The target is an SCP domain-containing protein from Brassicaceae, with the sequence: MVVTALVLAFAAPLNAQDGPQDYLSALNRVRSQVYVGPLVWHEMLAGYARSYARLRGDCHLILANAPYGKTIAAFFSDDSAVQAVSLWAMVRPQYNYQTNTCAAGTNCLQYTQVVWRKSVSVGCAKVRCDNGGTFFACYYDPKGNIPGERPY

The starting design is a 63-residue helical minibinder: MELSLDELRTIANIIQFRIYQLAFKIEDAGGTNAALIKARDESNALRQRVEGAWFEKKRRENQ

Modelled complex:
Amino acid sequence: MVVTALVLAFAAPLNAQDGPQDYLSALNRVRSQVYVGPLVWHEMLAGYARSYARLRGDCHLILANAPYGKTIAAFFSDDSAVQAVSLWAMVRPQYNYQTNTCAAGTNCLQYTQVVWRKSVSVGCAKVRCDNGGTFFACYYDPKGNIPGERPY
Amino acid sequence: MELSLDELRTIANIIQFRIYQLAFKIEDAGGTNAALIKARDESNALRQRVEGAWFEKKRRENQ
Repeated sequence: MVVTALVLAFAAPLNAQDGPQDYLSALNRVRSQVYVGPLVWHEMLAGYARSYARLRGDCHLILANAPYGKTIAAFFSDDSAVQAVSLWAMVRPQYNYQTNTCAAGTNCLQYTQVVWRKSVSVGCAKVRCDNGGTFFACYYDPKGNIPGERPY
Repeated sequence: MELSLDELRTIANIIQFRIYQLAFKIEDAGGTNAALIKARDESNALRQRVEGAWFEKKRRENQ
């Protein structure tokens, strides 16, 4: 009973704290849907993501000027890595594989980066914003979304 | 009459998708297109005002 209470206190819900595996599991689930190999965690990219995320206490959606692939998200609440990845994946219907284009008037580049076959490494971080929301950034290496190339 | 929590969330989401479009257009243009940057920054500021209203309304309703 006390042990059970301690276990519940230690075993926070899966999405209460985001570690590397939370991002990887979600990203690699999306990649597996199009038969692309899994990403591996890279601590240097995660460090970059942490440093950038600290600048985004305003929760503004601004892409860092960096030589890596990038995805970003912002939410109203203390959201999880799974929710950030879901946001990036939800624009999949905007991607037309046959033409290798985004639908007219849309941007699907966060989805195509997530599933970019040649990207091998990822590092991510989140920060609580001043207003109570959450900002996420992930960086991918090699950079995806190379003009003229298909993600898979 | 005040906007509902759901209406504020919907407005914020619409603005967020526009900001994603602007962010990638800025990168594609080499990062220096002043009109795109201004539009992105104004859109981020507007989204923040909507989010602020959402948080304030949510806090009042939890009392």

The site combines a target strand, which carries K70, I72 and A74, with loop residues such as H60, L61, L63 and F76 and helical residues such as L87, M90 and L109. The binder's first helix runs from target F76 past L61 toward L109, while its second lies against H60, F76 and N131. All structures and effects on binding described here are computed, and none has been tested by experiment. Each mutant is compared with the parent sequence, the highest-ranked design up to that point.

## Mutant 1: F17Y and R40M

The F17Y and R40M mutant ranks lower than the starting design. In the parent, binder F17 rests against target L87 and M90, and R40, on the second helix, against target I62. The mutant cannot be placed reliably on the target. A tyrosine hydroxyl may suit the nonpolar patch poorly, but either mutation could be responsible.

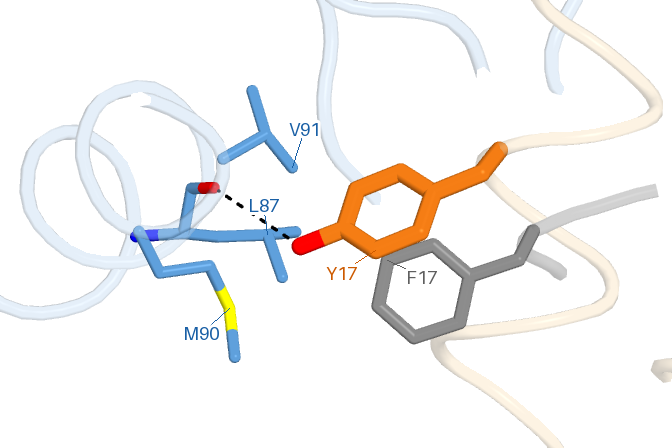
F17Y is shown near target L87, M90 and V91, with the old side chain in gray, the new one in orange and target residues in blue. Here and below, any dashes link polar atoms that lie close in one sampled model; some don't hold up in repeat predictions, and the text doesn't count them.

## Mutant 2: R9V and Q16F

Combining R9V with Q16F is computed to be unfavorable. Both lie on the first helix, where R9 leans on target F76, and Q16 touches target L61 and hydrogen-bonds to the A74 backbone. Valine has less reach than arginine and phenylalanine cannot form that bond, although without a dependable model of the complex the cause stays open.

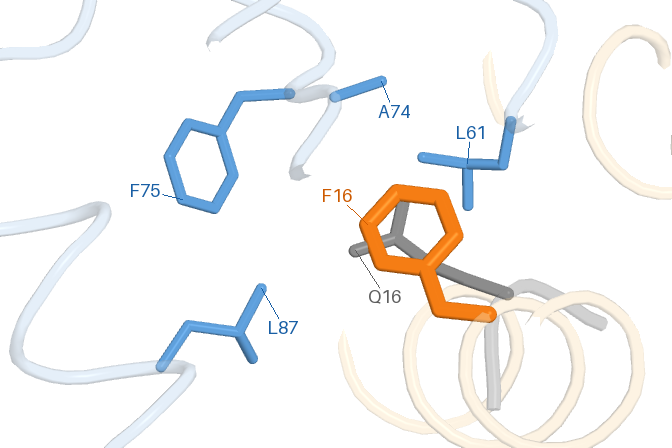
Q16F is shown with target L61, A74, F75 and L87.

## Mutant 3: N44R

With N44R, the design is far less likely to bind, by the model. Binder N44, on the second helix, fits against target H60 and hydrogen-bonds to the L61 backbone. The mutant has no well-defined binding mode, which suggests that arginine is too long for a position so close to the target loop.

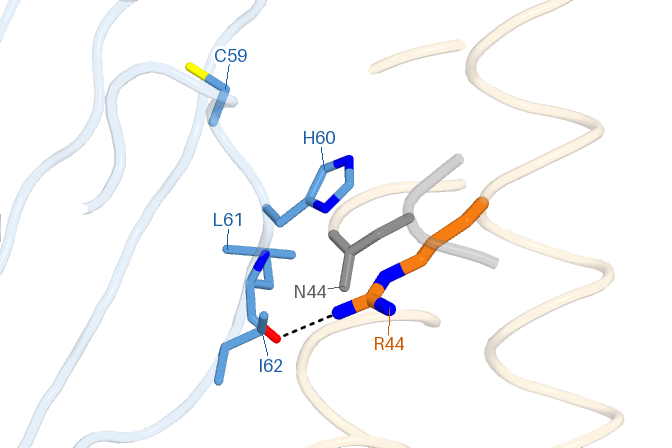
N44R is shown beside target C59, H60, L61 and I62.

## Mutant 4: A23V

A23V ranks far higher and becomes the parent sequence. Alanine and valine at this first-helix position both contact target L63, but the two additional methyl groups of valine probably fill the space beside the leucine and bury more nonpolar surface. The gain comes despite the loss of a hydrogen bond from binder R47 to the target A74 backbone.

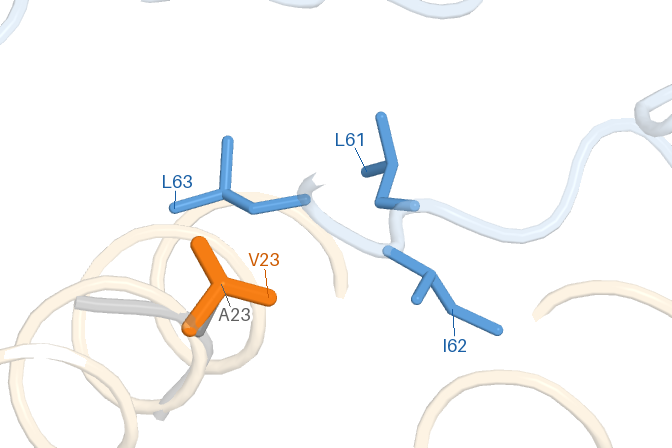
A23V is shown with target L61, I62 and L63.

## Mutant 5: R9Y

R9Y leaves the ranking about unchanged and is not kept. Tyrosine lies against target F76, as arginine does. An aromatic ring and the long arginine side chain appear to cover this residue about equally well.

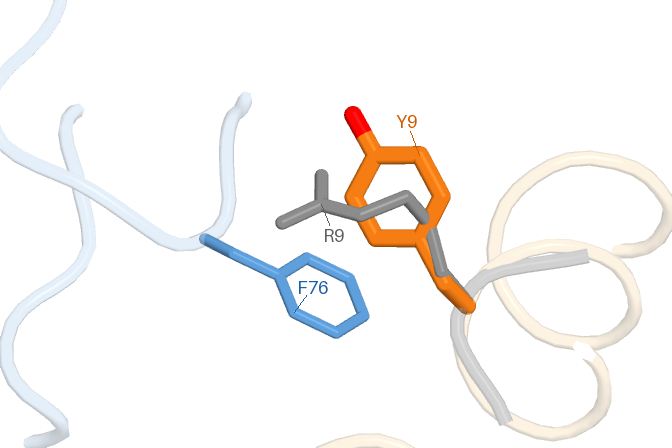
R9Y is shown next to target F76.

## Mutant 6: Q16F

On its own, Q16F is computed to be strongly unfavorable. It removes the amide that bonds to the target A74 backbone, and no reliable complex emerges. A rigid ring may also be hard to accommodate one helical turn from binder Y20, which already occupies the surface around target L61 and L87.

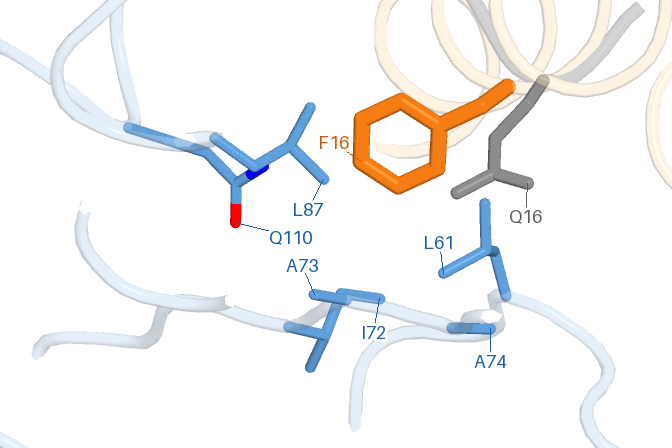
Q16F is shown among target L61, I72, A73, A74, L87 and Q110.

## Mutant 7: E27W

The E27W mutant ranks far lower. In the parent, E27 of the first helix touches target L63 and forms salt bridges with K70 and K143. The mutant's placement is uncertain, but a bulky, uncharged indole is plausibly a poor substitute for a carboxylate beside these lysines.

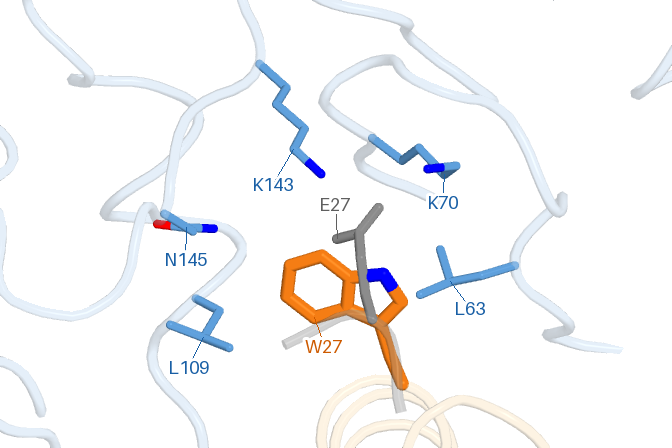
E27W is shown with target L63, K70, L109, K143 and N145.

## Mutant 8: I19Y and Y20Q

Together, I19Y and Y20Q make binding much less likely, by the model. Binder position 19 keeps its contact with target L61. Y20, however, spans target L61, I72, A73, L87 and Q110, of which glutamine retains only L61. The binder shifts, bringing its N13 onto target F76 but losing hydrogen bonds to the A74 and G105 backbones and the salt bridge to K70. Extra bulk at 19 or a polar amide on a largely nonpolar surface could each account for this.

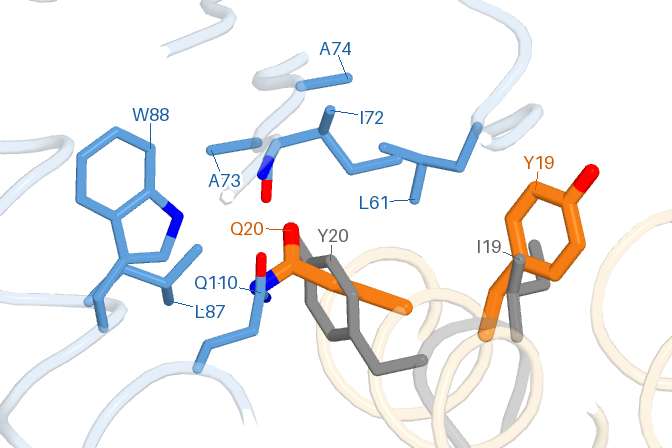
I19Y and Y20Q are shown with target L61, I72, A73, A74, L87, W88 and Q110.

## Mutant 9: Q16M

Q16M is computed to be roughly neutral, so the parent sequence stands. Methionine rests on target A74 without hydrogen-bonding to it, and binder Y20 takes up a bond to that backbone while leaving target I72. Binder Q48 also trades its bond to the target D58 backbone for one to H60. The glutamine thus seems replaceable, perhaps because a flexible side chain lets its neighbor compensate.

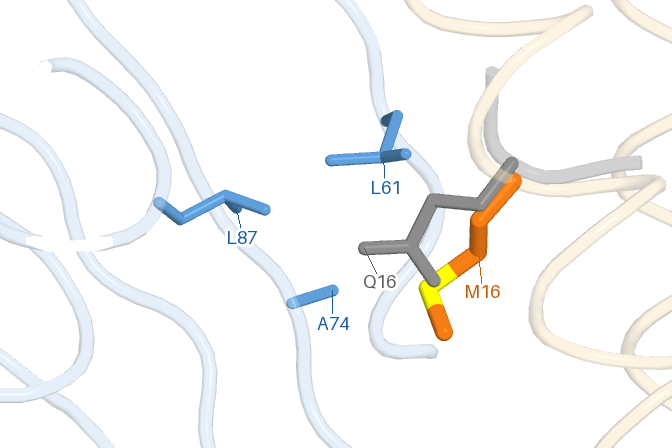
Q16M is shown near target L61, A74 and L87.

## Mutant 10: F17M and N44I

The pair F17M and N44I ranks far below the parent. There, binder F17 contacts target M90 and N44 bonds to the target L61 backbone, whereas the mutant finds no convincing position. Branched, nonpolar isoleucine may crowd the loop, as proposed for arginine, but its effect is not separated from that of F17M.

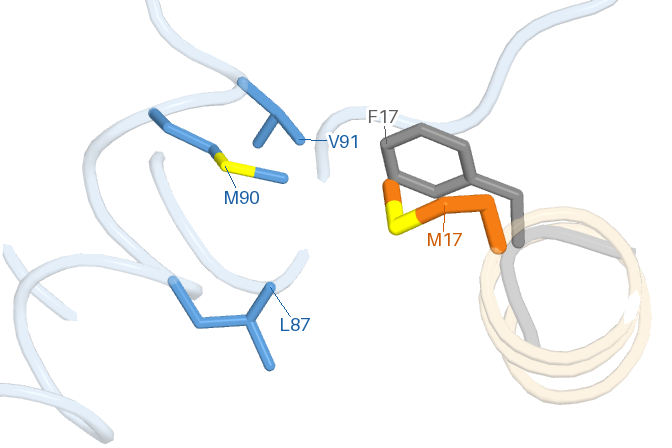
F17M is shown with target L87, M90 and V91.

## Mutant 11: I19Y and E27L

I19Y with E27L is computed to be highly unfavorable. Tyrosine enlarges the side chain facing target L61, and leucine removes the charge paired with target K70 and K143. The new contacts cannot be modeled with confidence. Both positions have featured in earlier losses, so either mutation may contribute.

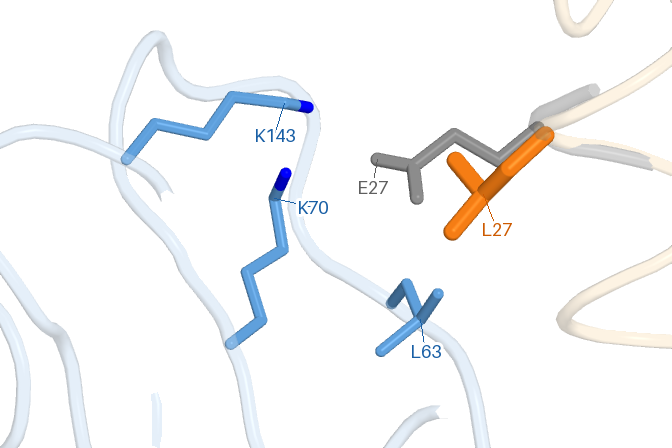
E27L is shown with target L63, K70 and K143, with the mutant superimposed on the parent's pose.

## Mutant 12: Y20L

The Y20L mutant is more likely to bind, by the model, and is carried forward alongside A23V. Of the tyrosine's broad footprint, leucine keeps only target I72. Binder Q21 gains a contact with target N107, R47 moves its hydrogen bond from the target C59 backbone to that of A74, and Q48 loses its bond to target D58. A smaller nonpolar residue may let the helix settle more comfortably, even though it touches less of the target itself.

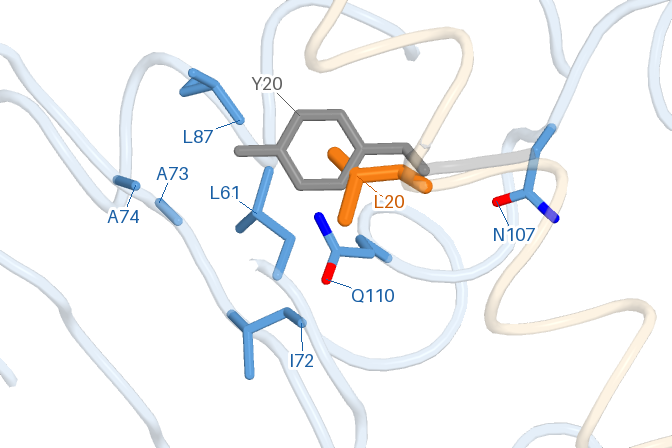
Y20L is shown among target L61, I72, A73, A74, L87, N107 and Q110.

## Mutant 13: N44D and R47P

With N44D and R47P, the design ranks about level with the parent, and neither mutation is retained. Binder N44 engages target H60 and L61, and R47 engages A74, but neither replacement makes a lasting contact. The binder repositions, gaining hydrogen bonds to the target F76 and N107 backbones while losing those to A74 and G105, along with the K70 salt bridge. The new contacts may offset the losses, although proline would ordinarily be expected to strain a helix.

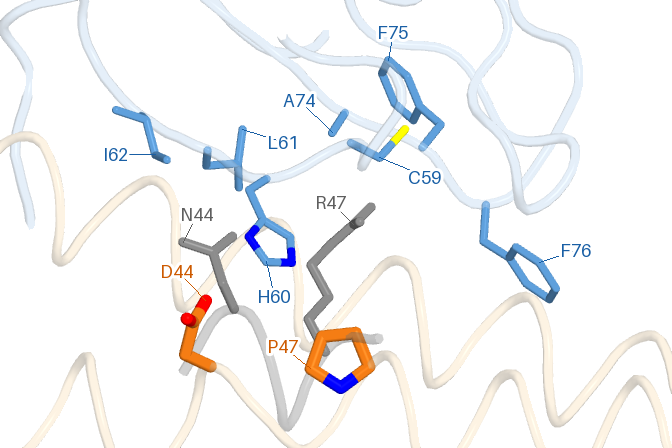
N44D and R47P are shown with target C59 to I62 and A74 to F76.

## Mutant 14: F17D

F17D is about as likely to bind as the parent, by the model, and is set aside. Phenylalanine touches target M90, whereas aspartate has no consistent partner. That contact appears to contribute little in this background, which hints that the accompanying mutations mattered more in mutants 1 and 10.

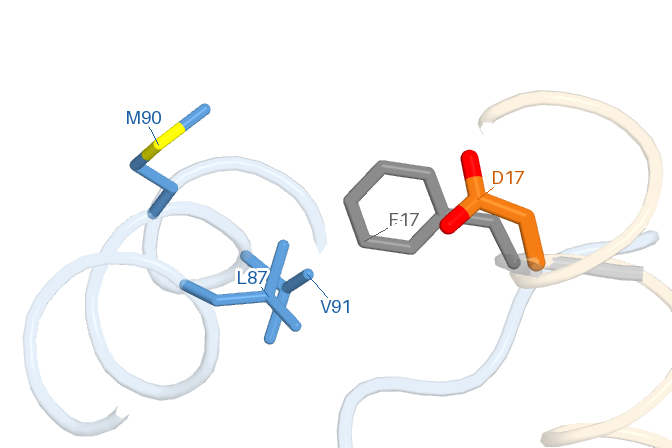
F17D is shown beside target L87, M90 and V91.

## Mutant 15: Q16Y and Q48I

The combination of Q16Y and Q48I is computed to be favorable, and both enter the parent sequence. Y16 preserves the contact with target L61 and the bond to the A74 backbone, and adds packing against A74 and L87. I48, on the second helix, gives up a hydrogen bond to target H60 and only grazes the surface. Binder R47 turns toward target C59 and L61, and L20 loses its packing with I72.

The contacts point to Y16, though no single mutant confirms this. Unlike phenylalanine, tyrosine can hydrogen-bond, and the earlier Y20L mutation may have made room for its ring.

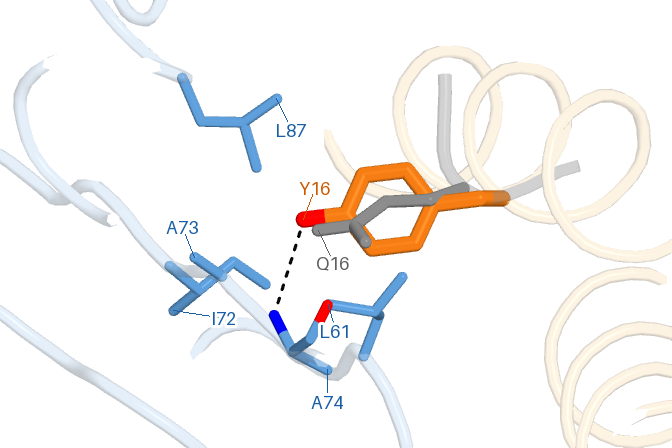
Q16Y is shown with target L61, I72, A73, A74 and L87.

## Mutant 16: N44M

N44M ranks far lower than its parent. Methionine cannot reproduce the asparagine's hydrogen bond to the target L61 backbone, and the modeled complex is unreliable. Because the mutant carrying aspartate loses that bond at no net cost, a larger side chain beside target H60 is the more consistent explanation.

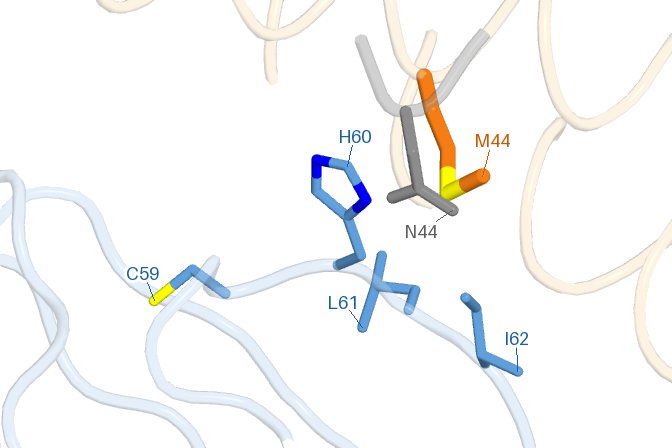
N44M is shown near target C59, H60, L61 and I62.

## Mutant 17: L20A and K25S

Introducing L20A and K25S makes binding more likely, by the model, and both are kept. Alanine, like the leucine it replaces, only brushes target L61, I72 and Q110. Further along the first helix, S25 hydrogen-bonds to target N107, where lysine has no stable contact. Binder N13 now engages target F75 and F76, Y16 gains C59 while giving up L87 and its A74 hydrogen bond, and Q21 loses its bond to G105. The shorter side chains may allow the helix to reseat, but their separate contributions are unknown.

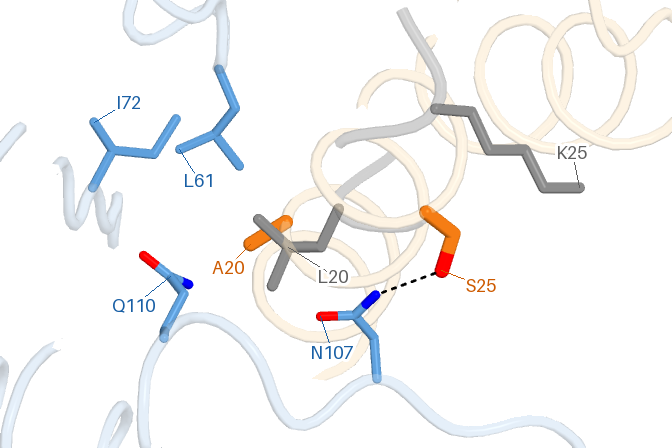
L20A and K25S are shown with target L61, I72, N107 and Q110.

## The resulting design and the target's preferences

The highest-ranked design carries Q16Y, L20A at the original Y20, A23V, K25S and Q48I: MELSLDELRTIANIIYFRIAQLVFSIEDAGGTNAALIKARDESNALRIRVEGAWFEKKRRENQ

It ranks far above the starting design, and its interface is predicted with confidence.

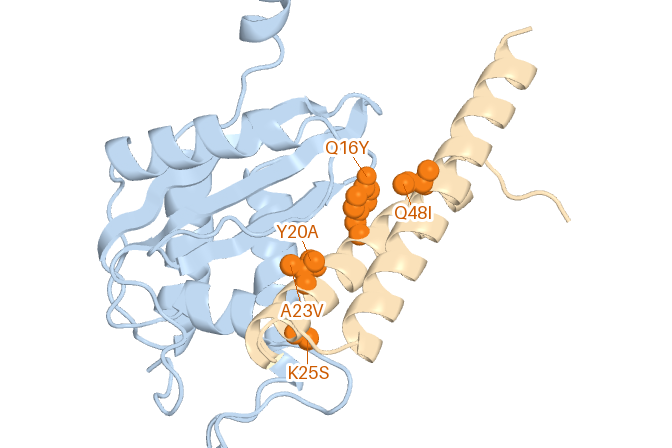
The whole complex is shown with the target in pale blue, the binder in pale orange and the side chains that differ from the start as orange spheres.

The predictions favor a first helix that covers the target's exposed nonpolar residues. Binder I19, V23 and F24 lie over target L61, L63, I72 and L109, with valine at 23 giving the clearest gain from a single mutation. Binder R9, A12, E51, W54 and F55 surround target F76. Tyrosine is favored at 16, where it spans target L61 and A74 to F76 and hydrogen-bonds to N131, in company with a small nonpolar residue at 20. Polar side chains at binder 13, 18, 21 and 25 supply hydrogen bonds to the target loops at F76, G105 and N107. Positions 9 and 17 each tolerate at least one quite different residue.

The predictions disfavor side chains bulkier than asparagine at binder 44, and phenylalanine at 16 while tyrosine occupies 20. They also favor glutamate over large hydrophobic residues at 27, even though its salt bridges are absent from the final model. Tyrosine at 19 and glutamine at 20 appear unfavorable as well, although that evidence comes only from paired mutations.